Biochemist: An aspartate on one of the target's helices meets much of our starting nanobody's CDR2 loop. The target is the iron-only hydrogenase system regulator from Thermotoga, or possibly one domain of it.

Its sequence is: MEGKILTPGEGIDGSIPPLPVSGEGDFVLEKRFYILTIVVEDRERAYRHVNELLHNFSEDILLRVGYPVREENMAIIFLVLKTDNDTIGALSGKLGQISGVRVKTVPLKR

The starting nanobody is: EVQLVESGGGLVQAGGSLRLSCAASGFTGEIYGMTWYRQAPGKEREWVAAIYPSGRTEYADSVKGRFTISRDNSKNTVYLQMNSLKPEDTAVYYCNVLGESESGDFAHYWGQGTQVTVSS

In silico complex, binder last:
């Protein structure tokens, strides 16, 4: 029942492969740095929802800075994260879908 | 230019099934998430299901076990198979794609929506 057979000469696994070439059921999710900017307009409801989401991802967030723009009834949140692409997709997607919230995500090289 | 086209909506009896499709075009970079939402009249938009770059899926509790999201990367198309439909599933269903445009902007793109009506 061992579905994993190392092919001796084929060498994708046997050459100098990048790690995670043996990802048959084990997803190796590389972590990268991301910058997220979040603009929250409609602060009464949307800001609470944003804070709840960010709390759920607190272990991925390295830096959070908030700037209220009260005269325009909005807030700006700046984040630096170290996380994988699935997580950034989930966070960015869930944030950007809140009415009154806009998100811009910038992946960093390393 | 980015375009999302939903299809597959319609009228169906309770207990029936529908398959929604969302064909995406105009993306030149990586797609970081494809998501279905729905909005019933007089209600807030509800997140329904998402599929992420690794292929991992996530569902709202209200649809778990009945809906399945999938994608065909060769066609940049995401599907929502909706089984055991209930009148409560009646809504306009929207496709959303989080992706990188040719200009390098990482943004959400929305379709125009497709109506699903479930009669009792």
């Amino acid at each position: 029942m061992e579905g994993k057979i190392l092919t001796p000469g084929e060498g994708i696994d046997g050459s100098i492969p990048p790690l995670p070439v043996s990802g048959e059921g084990d997803f190796v999710l590389e972590k990268r740095f991301y910058i997220l900017t979040i603009v929250v307009e409609d602060r009464e409801r949307a800001y609470r929802h944003v804070n709840e989401l960010l709390h759920n991802f607190s272990e991925d967030i390295l830096l959070r800075v908030g700037y209220p723009v009260r005269e325009e009834n909005m807030a700006i949140i700046f984040l630096v994260l170290k996380t994988d692409n699935d997580t950034i997709g989930a966070l960015s997607g869930k944030l950007g879908q809140i009415s009154g919230v806009r998100v811009k995500t910038v992946p960093l090289k390393r | 230019e980015v375009q999302l086209v939903e299809s597959g909506g319609g009228l169906v009896q309770a207990g029936g099934s529908l398959r929604l499709s969302c064909a995406a075009s105009g993306f030149t970079g990586e797609i970081y998430g494809m998501t279905w939402y729905r909005q019933a009249p007089g209600k807030e938009r509800e997140w329904v299901a998402a599929i992420y770059p690794s292929g991992r899926t996530e569902y709202a509790d209200s649809v778990k076990g009945r809906f399945t999201i999938s994608r065909d990367n060769s066609k940049n198309t995401v599907y929502l198979q909706m089984n055991s439909l209930k009148p409560e599933d009646t809504a306009v269903y929207y496709c959303n794609v989080l992706g990188e445009s040719e200009s390098g902007d990482f943004a959400h793109y929305w379709g125009q929506g497709t109506q699903v009506t479930v009669s009792s």

Structural biologist: That aspartate is D86, numbering sequentially along each chain rather than by an antibody scheme. Binder Y52 and P53 rest against it, S54 hydrogen-bonds to it, and R56 forms a salt bridge. Every structure and outcome here is a computed view of the interface, with no laboratory measurement behind it.

Biochemist: Does the mutant with F to H at position 106 bind less well than the start?

Structural biologist: No, it is predicted to bind about as well. In CDR3, phenylalanine touches target T105. Histidine also reaches target Y34 and P107 and makes a backbone-to-backbone hydrogen bond with T105, but with no net benefit. The start remains the current lead.

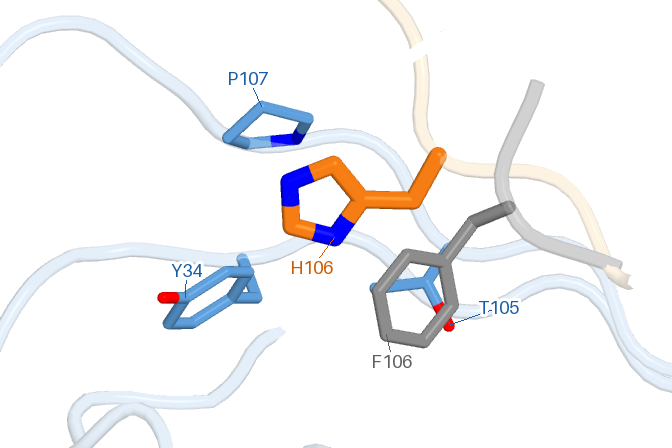
F to H at binder position 106, with the old side chain gray, the new one orange, and target Y34, T105 and P107 blue. The close-ups each come from a single predicted structure, whose polar contacts are dashed; the text counts only contacts that most of the models share.

Biochemist: Are P to W at position 53 and F to L at position 106 tolerated together without loss of affinity?

Structural biologist: Yes, and predicted affinity improves greatly. In CDR2, proline touches target N85 and D86, while tryptophan extends to L6, T7, P8, P17 and L29. Leucine lies against target T105 and P107, pairing its backbone with T105. This becomes the current lead, though the comparison cannot credit either mutation alone.

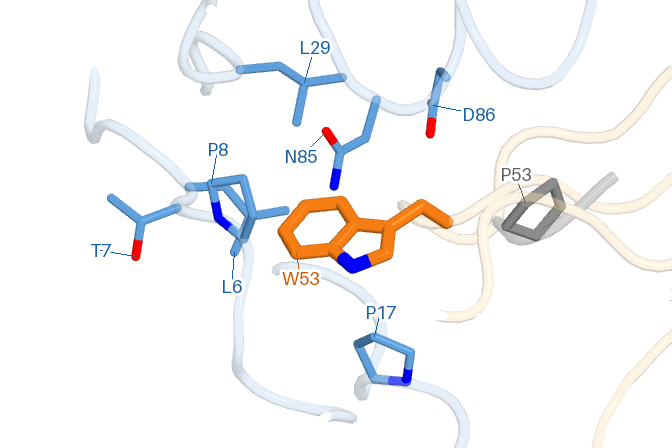
P to W at position 53, with target L6, T7, P8, P17, L29, N85 and D86.

Biochemist: Imagine the current lead with only L to Q at position 106. How does its affinity compare?

Structural biologist: It is predicted to be far lower. Glutamine keeps the backbone pairing and adds hydrogen bonds to target S92 and T105, but loses P107. Those bonds probably cannot repay the cost of taking an amide out of water and giving up nonpolar packing. Leucine stays.

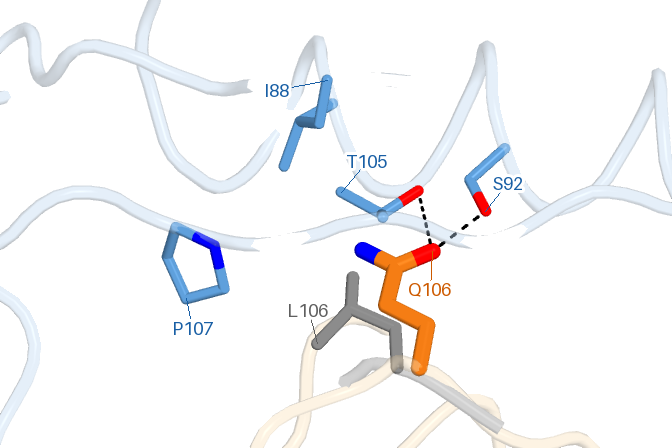
L to Q at position 106, with target I88, S92, T105 and P107.

Biochemist: Does the reversion, W to P at position 53, outperform the current lead?

Structural biologist: Yes, in the prediction it does. Proline gives up tryptophan's wider reach and sits against target N85 and D86. The pose shifts, letting binder E30 form a salt bridge with target R32 and binder Y32 hydrogen-bond to target Y34. This is now the current lead, and since only L106 separates it from the start, leucine earns the credit for the earlier gain.

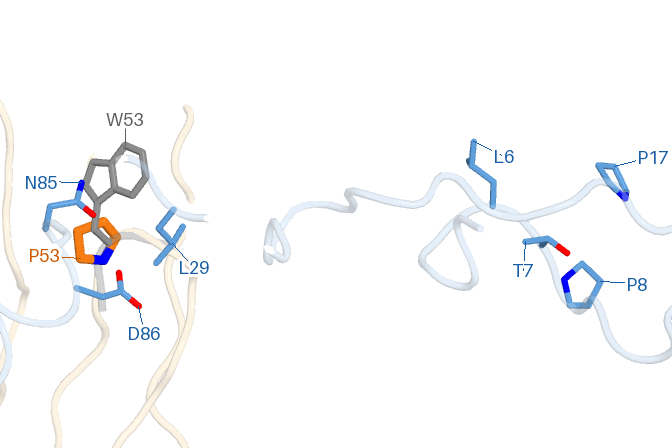
W to P at position 53, with target L6, T7, P8, P17, L29, N85 and D86.

Biochemist: Quick question: does G to A at position 99 improve binding?

Structural biologist: Yes, predicted binding goes up. Neither residue makes steady contact with the target, although the pose adjusts and binder S54 meets target L29. Alanine may restrict CDR3's flexibility, but that is an inference. The current lead now carries A99 and L106.

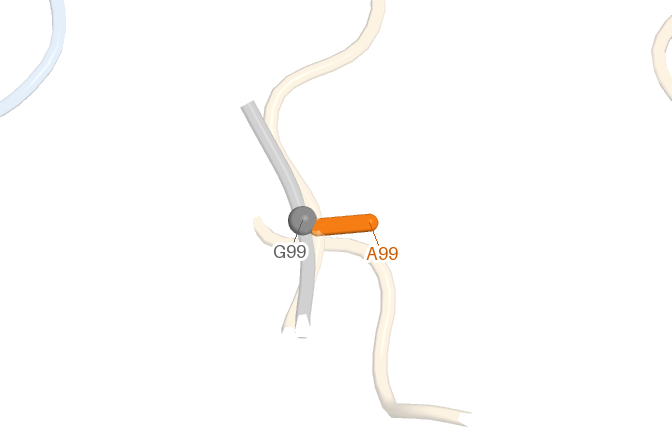
G to A at position 99, with no target residue close enough to draw.

Biochemist: With G to V at position 29 and D to E at position 105, does it bind less well?

Structural biologist: Yes, far less well by prediction. In the current lead, G29 in CDR1 has no steady target contact, and D105 in CDR3 leans on target K104. The mutant cannot be placed reliably, so I cannot describe new contacts or divide the blame.

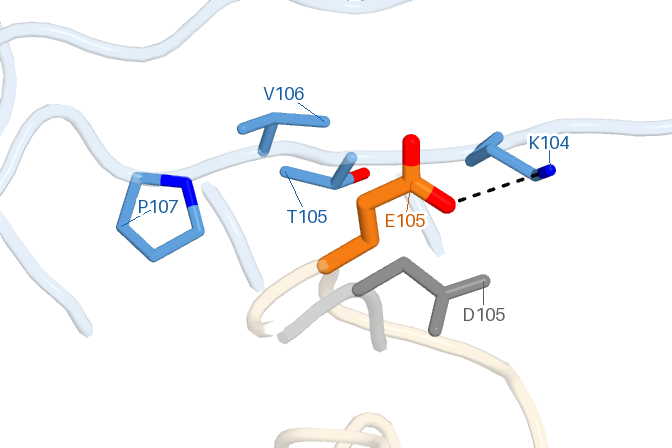
D to E at position 105, with target K104, T105, V106 and P107.

Biochemist: Is G to V at position 29 tolerated alongside G to T at position 33?

Structural biologist: Yes, with computed affinity about unchanged. Neither CDR1 glycine steadily touches the target, nor does the valine, but threonine meets target G89 and the nanobody adopts a different pose. Neither mutation is carried forward.

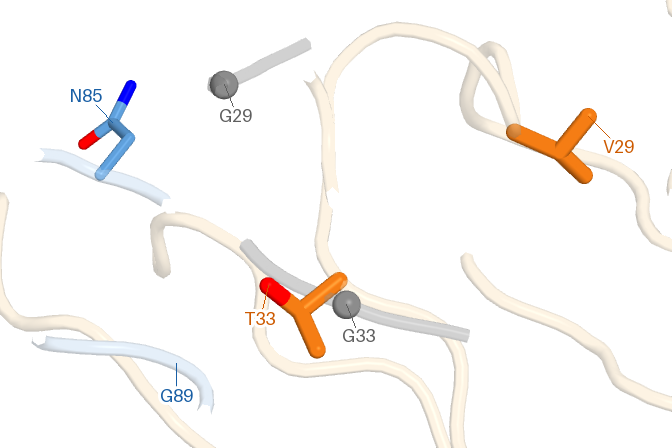
G to T at position 33 and G to V at position 29, with target N85 and G89.

Biochemist: Suppose the only change is G to T at position 33. How does affinity compare?

Structural biologist: It is predicted to be lower. Threonine hydrogen-bonds to the backbone of target G89, where glycine has no lasting contact, but the pose shifts. The added bulk may cost more than the bond returns.

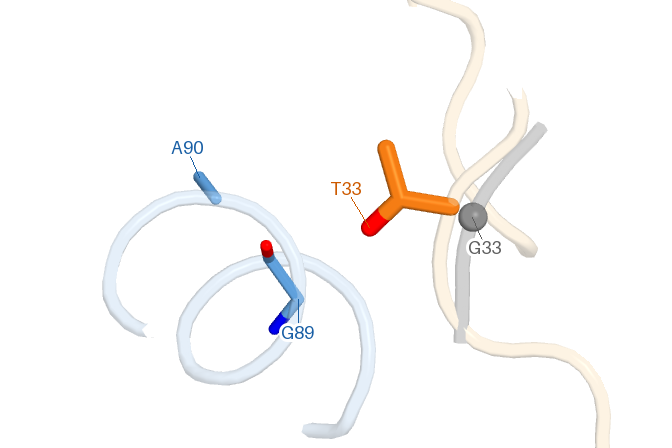
G to T at position 33, with target G89 and A90.

Biochemist: Does G to V at position 29 alone outperform the current lead?

Structural biologist: No, it is predicted to underperform badly, with no dependable pose. Glycine has no steady contact to lose, so valine may disturb the loop's shape. This mutation could account for the loss seen with E105, yet with T33 it is tolerated. The effects at binder positions 29 and 33 do not simply add, perhaps because that pair docks differently.

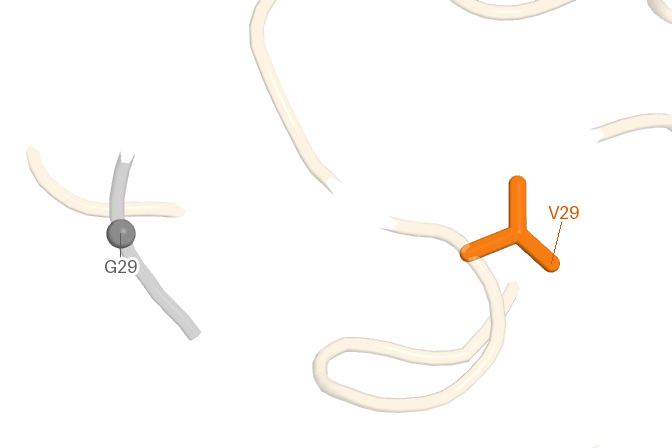
G to V at position 29, laid onto the earlier pose, with no target residue close enough to draw.

Biochemist: Does R to Y at position 56 make it bind better?

Structural biologist: No, predicted binding stays about the same. Arginine's salt bridge with target D86 disappears, and tyrosine only grazes target K4 and D86. That bridge seems dispensable, perhaps because surrounding water weakens it. The current lead keeps arginine.

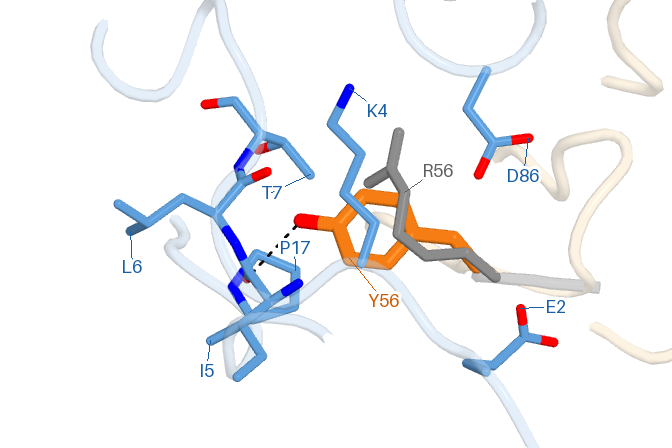
R to Y at position 56, with target residues including K4 and D86.

Biochemist: Does the mutant with P to Y at position 53 bind less well?

Structural biologist: Yes, modelled binding is weaker. Tyrosine still touches target N85, but a backbone hydrogen bond replaces proline's packing against D86, and the pose moves. Since tryptophan also trails proline, a compact, rigid residue probably suits this turn better than a large aromatic.

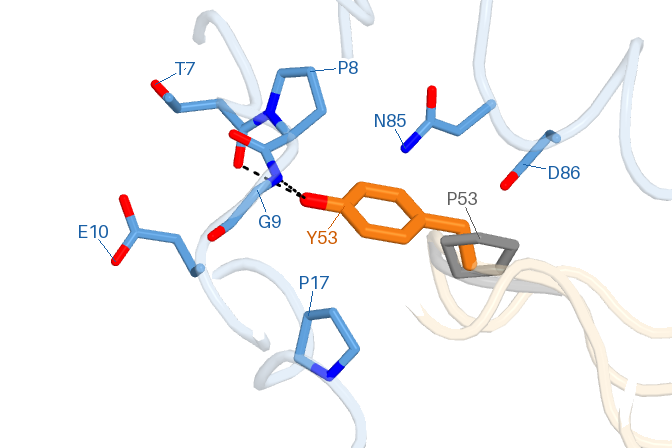
P to Y at position 53, with the old binder laid onto the new pose and target residues including P8, N85 and D86.

Biochemist: Is L to V at position 98 tolerated without loss?

Structural biologist: No, predicted affinity drops. This CDR3 leucine rests on G89 and S92 of the target helix, whereas valine just brushes S92 and G93. A helix glycine leaves room for a partner's side chain, and valine seems too short to fill it.

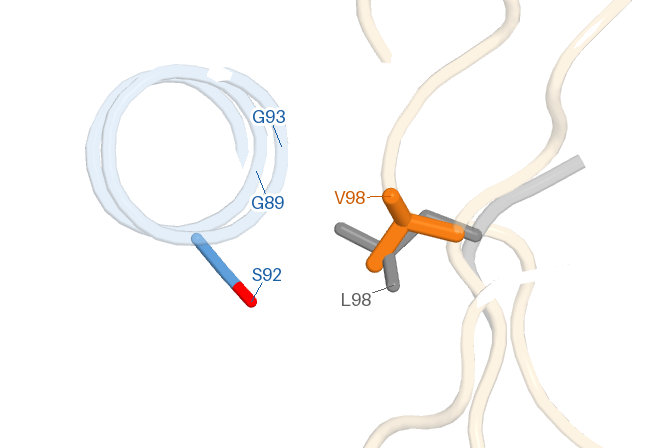
L to V at position 98, with target G89, S92 and G93.

Biochemist: Picture the current lead with Y to D at position 52. What happens to affinity?

Structural biologist: It is expected to be far lower. Tyrosine covers target D86, G89 and A90, and the aspartate mutant finds no convincing pose. It plausibly suffers both from losing that broad ring and from bringing negative charge near D86.

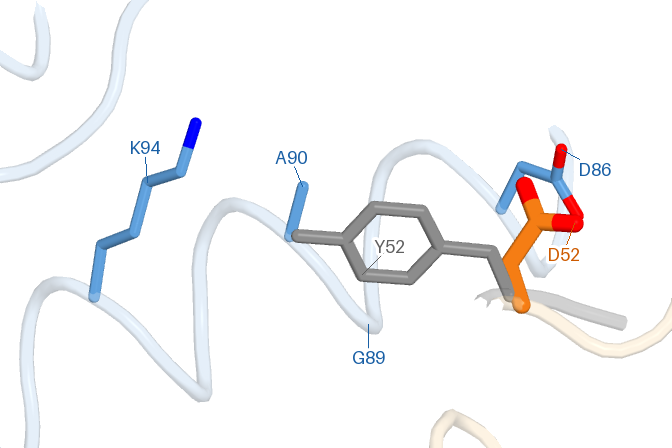
Y to D at position 52, laid onto the earlier pose, with target D86, G89, A90 and K94.

Biochemist: Does D to H at position 105 outperform the current lead?

Structural biologist: No, they are predicted to perform alike. Both side chains lie against target K104, so a negative charge appears unnecessary despite the neighboring lysine. Aspartate stays.

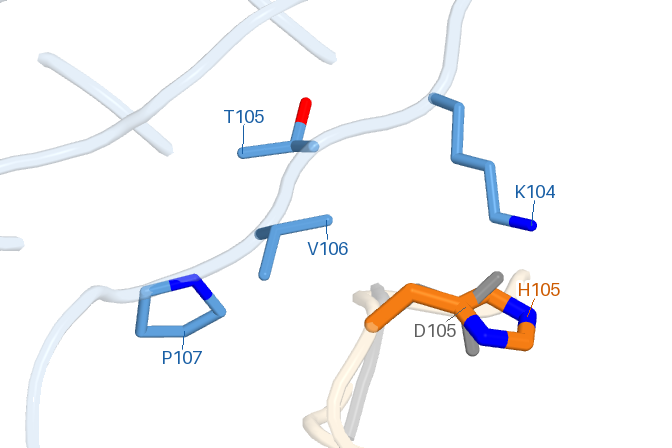
D to H at position 105, with target K104, T105, V106 and P107.

Biochemist: Do P to A at position 53 and S to D at position 54 together improve binding?

Structural biologist: No, predicted binding is far worse. Proline ordinarily contacts target N85 and D86, while serine hydrogen-bonds to D86 and touches L29. The mutant's placement is too uncertain to read. Repulsion from D86 and a looser turn are both plausible, but neither mutation is isolated.

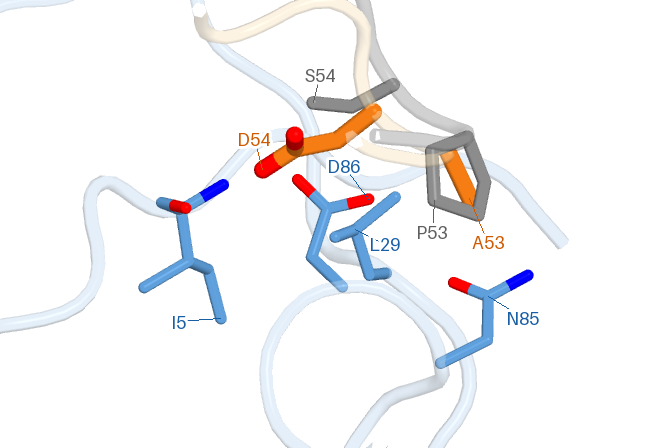
P to A at position 53 and S to D at position 54, laid onto the earlier pose, with target I5, L29, N85 and D86.

Biochemist: Does L to D at position 98 weaken binding?

Structural biologist: Yes, according to the prediction. Aspartate trades leucine's packing against target G89 and S92 for a hydrogen bond to S92, probably a poor return for partly burying a charge.

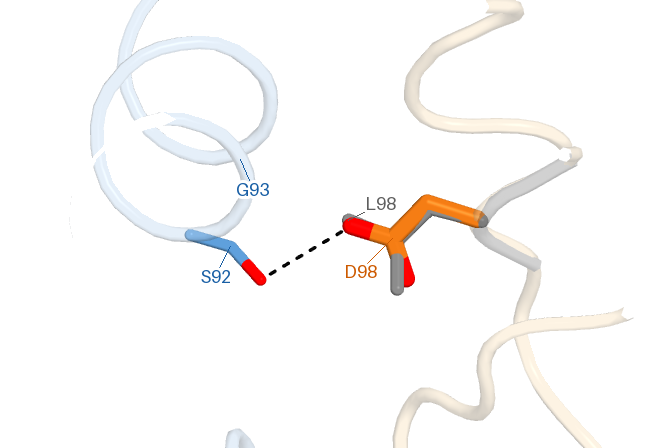
L to D at position 98, with the old binder laid onto the new pose and target S92 and G93.

Biochemist: Is Y to L at position 59 tolerated?

Structural biologist: Yes, computed affinity is essentially unchanged. Neither side chain at this CDR2 position steadily engages the target, which fits that indifference. The current lead retains tyrosine.

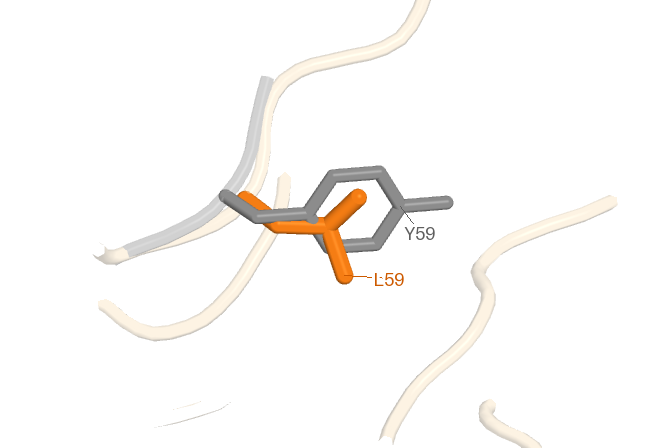
Y to L at position 59, with the old binder laid onto the new pose and no target residue close enough to draw.

Biochemist: Imagine only L to R at position 98. How does that compare?

Structural biologist: Predicted affinity is lower. Arginine touches target S92 and G93 and hydrogen-bonds to the backbone of G89, where leucine simply packs. Binder framework residues Y37 and W47 gain contacts too, but these apparently do not offset putting a charge on this uncharged patch.

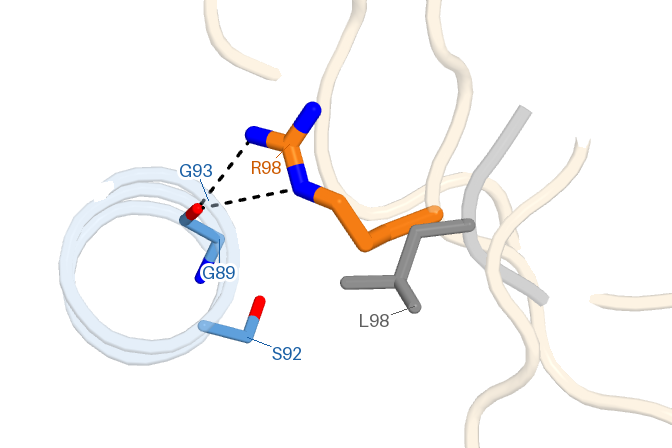
L to R at position 98, with target G89, S92 and G93.

Biochemist: Does L to P at position 98 outperform the current lead?

Structural biologist: No, it is predicted to underperform. Proline loses target G89 and scarcely reaches S92. Binder L106 also leaves target P107, and binder Y37 stops packing against target Q97, suggesting that the disturbance spreads.

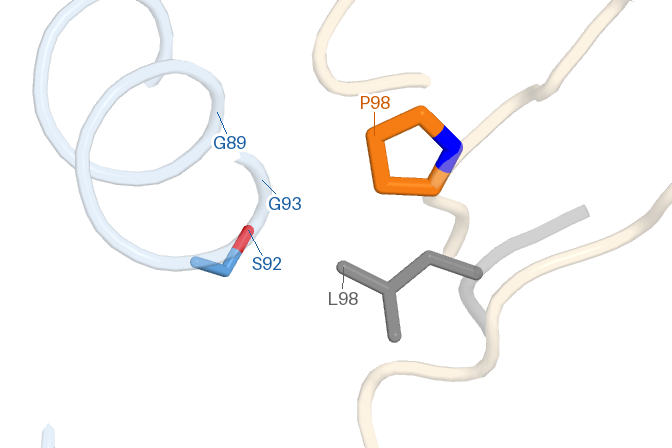
L to P at position 98, with target G89, S92 and G93.

Biochemist: Which design comes out best overall?

Structural biologist: The one with G to A at position 99 and F to L at position 106. It is predicted to bind far better than the start, with a confidently modelled interface.

Its sequence is: EVQLVESGGGLVQAGGSLRLSCAASGFTGEIYGMTWYRQAPGKEREWVAAIYPSGRTEYADSVKGRFTISRDNSKNTVYLQMNSLKPEDTAVYYCNVLAESESGDLAHYWGQGTQVTVSS

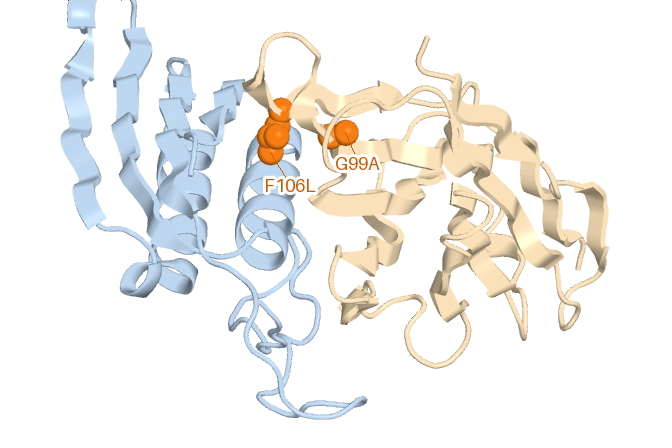
The whole final complex, with the target pale blue, the binder pale orange, and side chains that differ from the start as orange spheres.

Biochemist: So what does this target want from a binder?

Structural biologist: The predictions favor well-fitted nonpolar packing: leucine at binder position 106 against target T105 and P107, leucine at 98 against target G89 and S92, and tyrosine at 52 across target D86, G89 and A90. They prefer compact proline at 53, and alanine over glycine at 99, possibly for loop shape.

The best design also has binder S54 hydrogen-bonding to target D86. Binder E30 and E58 form salt bridges with target R32 and K94, binder Y32 engages target Y34, and binder Y37 and R45 reach target Q97, though no mutant isolates their worth. Binder positions 56, 59 and 105 tolerate the substitutions tried.

The predictions argue against acidic residues facing target D86, large aromatics at binder position 53, glutamine at 106, shorter or charged residues at 98, and either valine at 29 or threonine at 33 alone. Extra contacts and hydrogen bonds do not by themselves raise predicted affinity.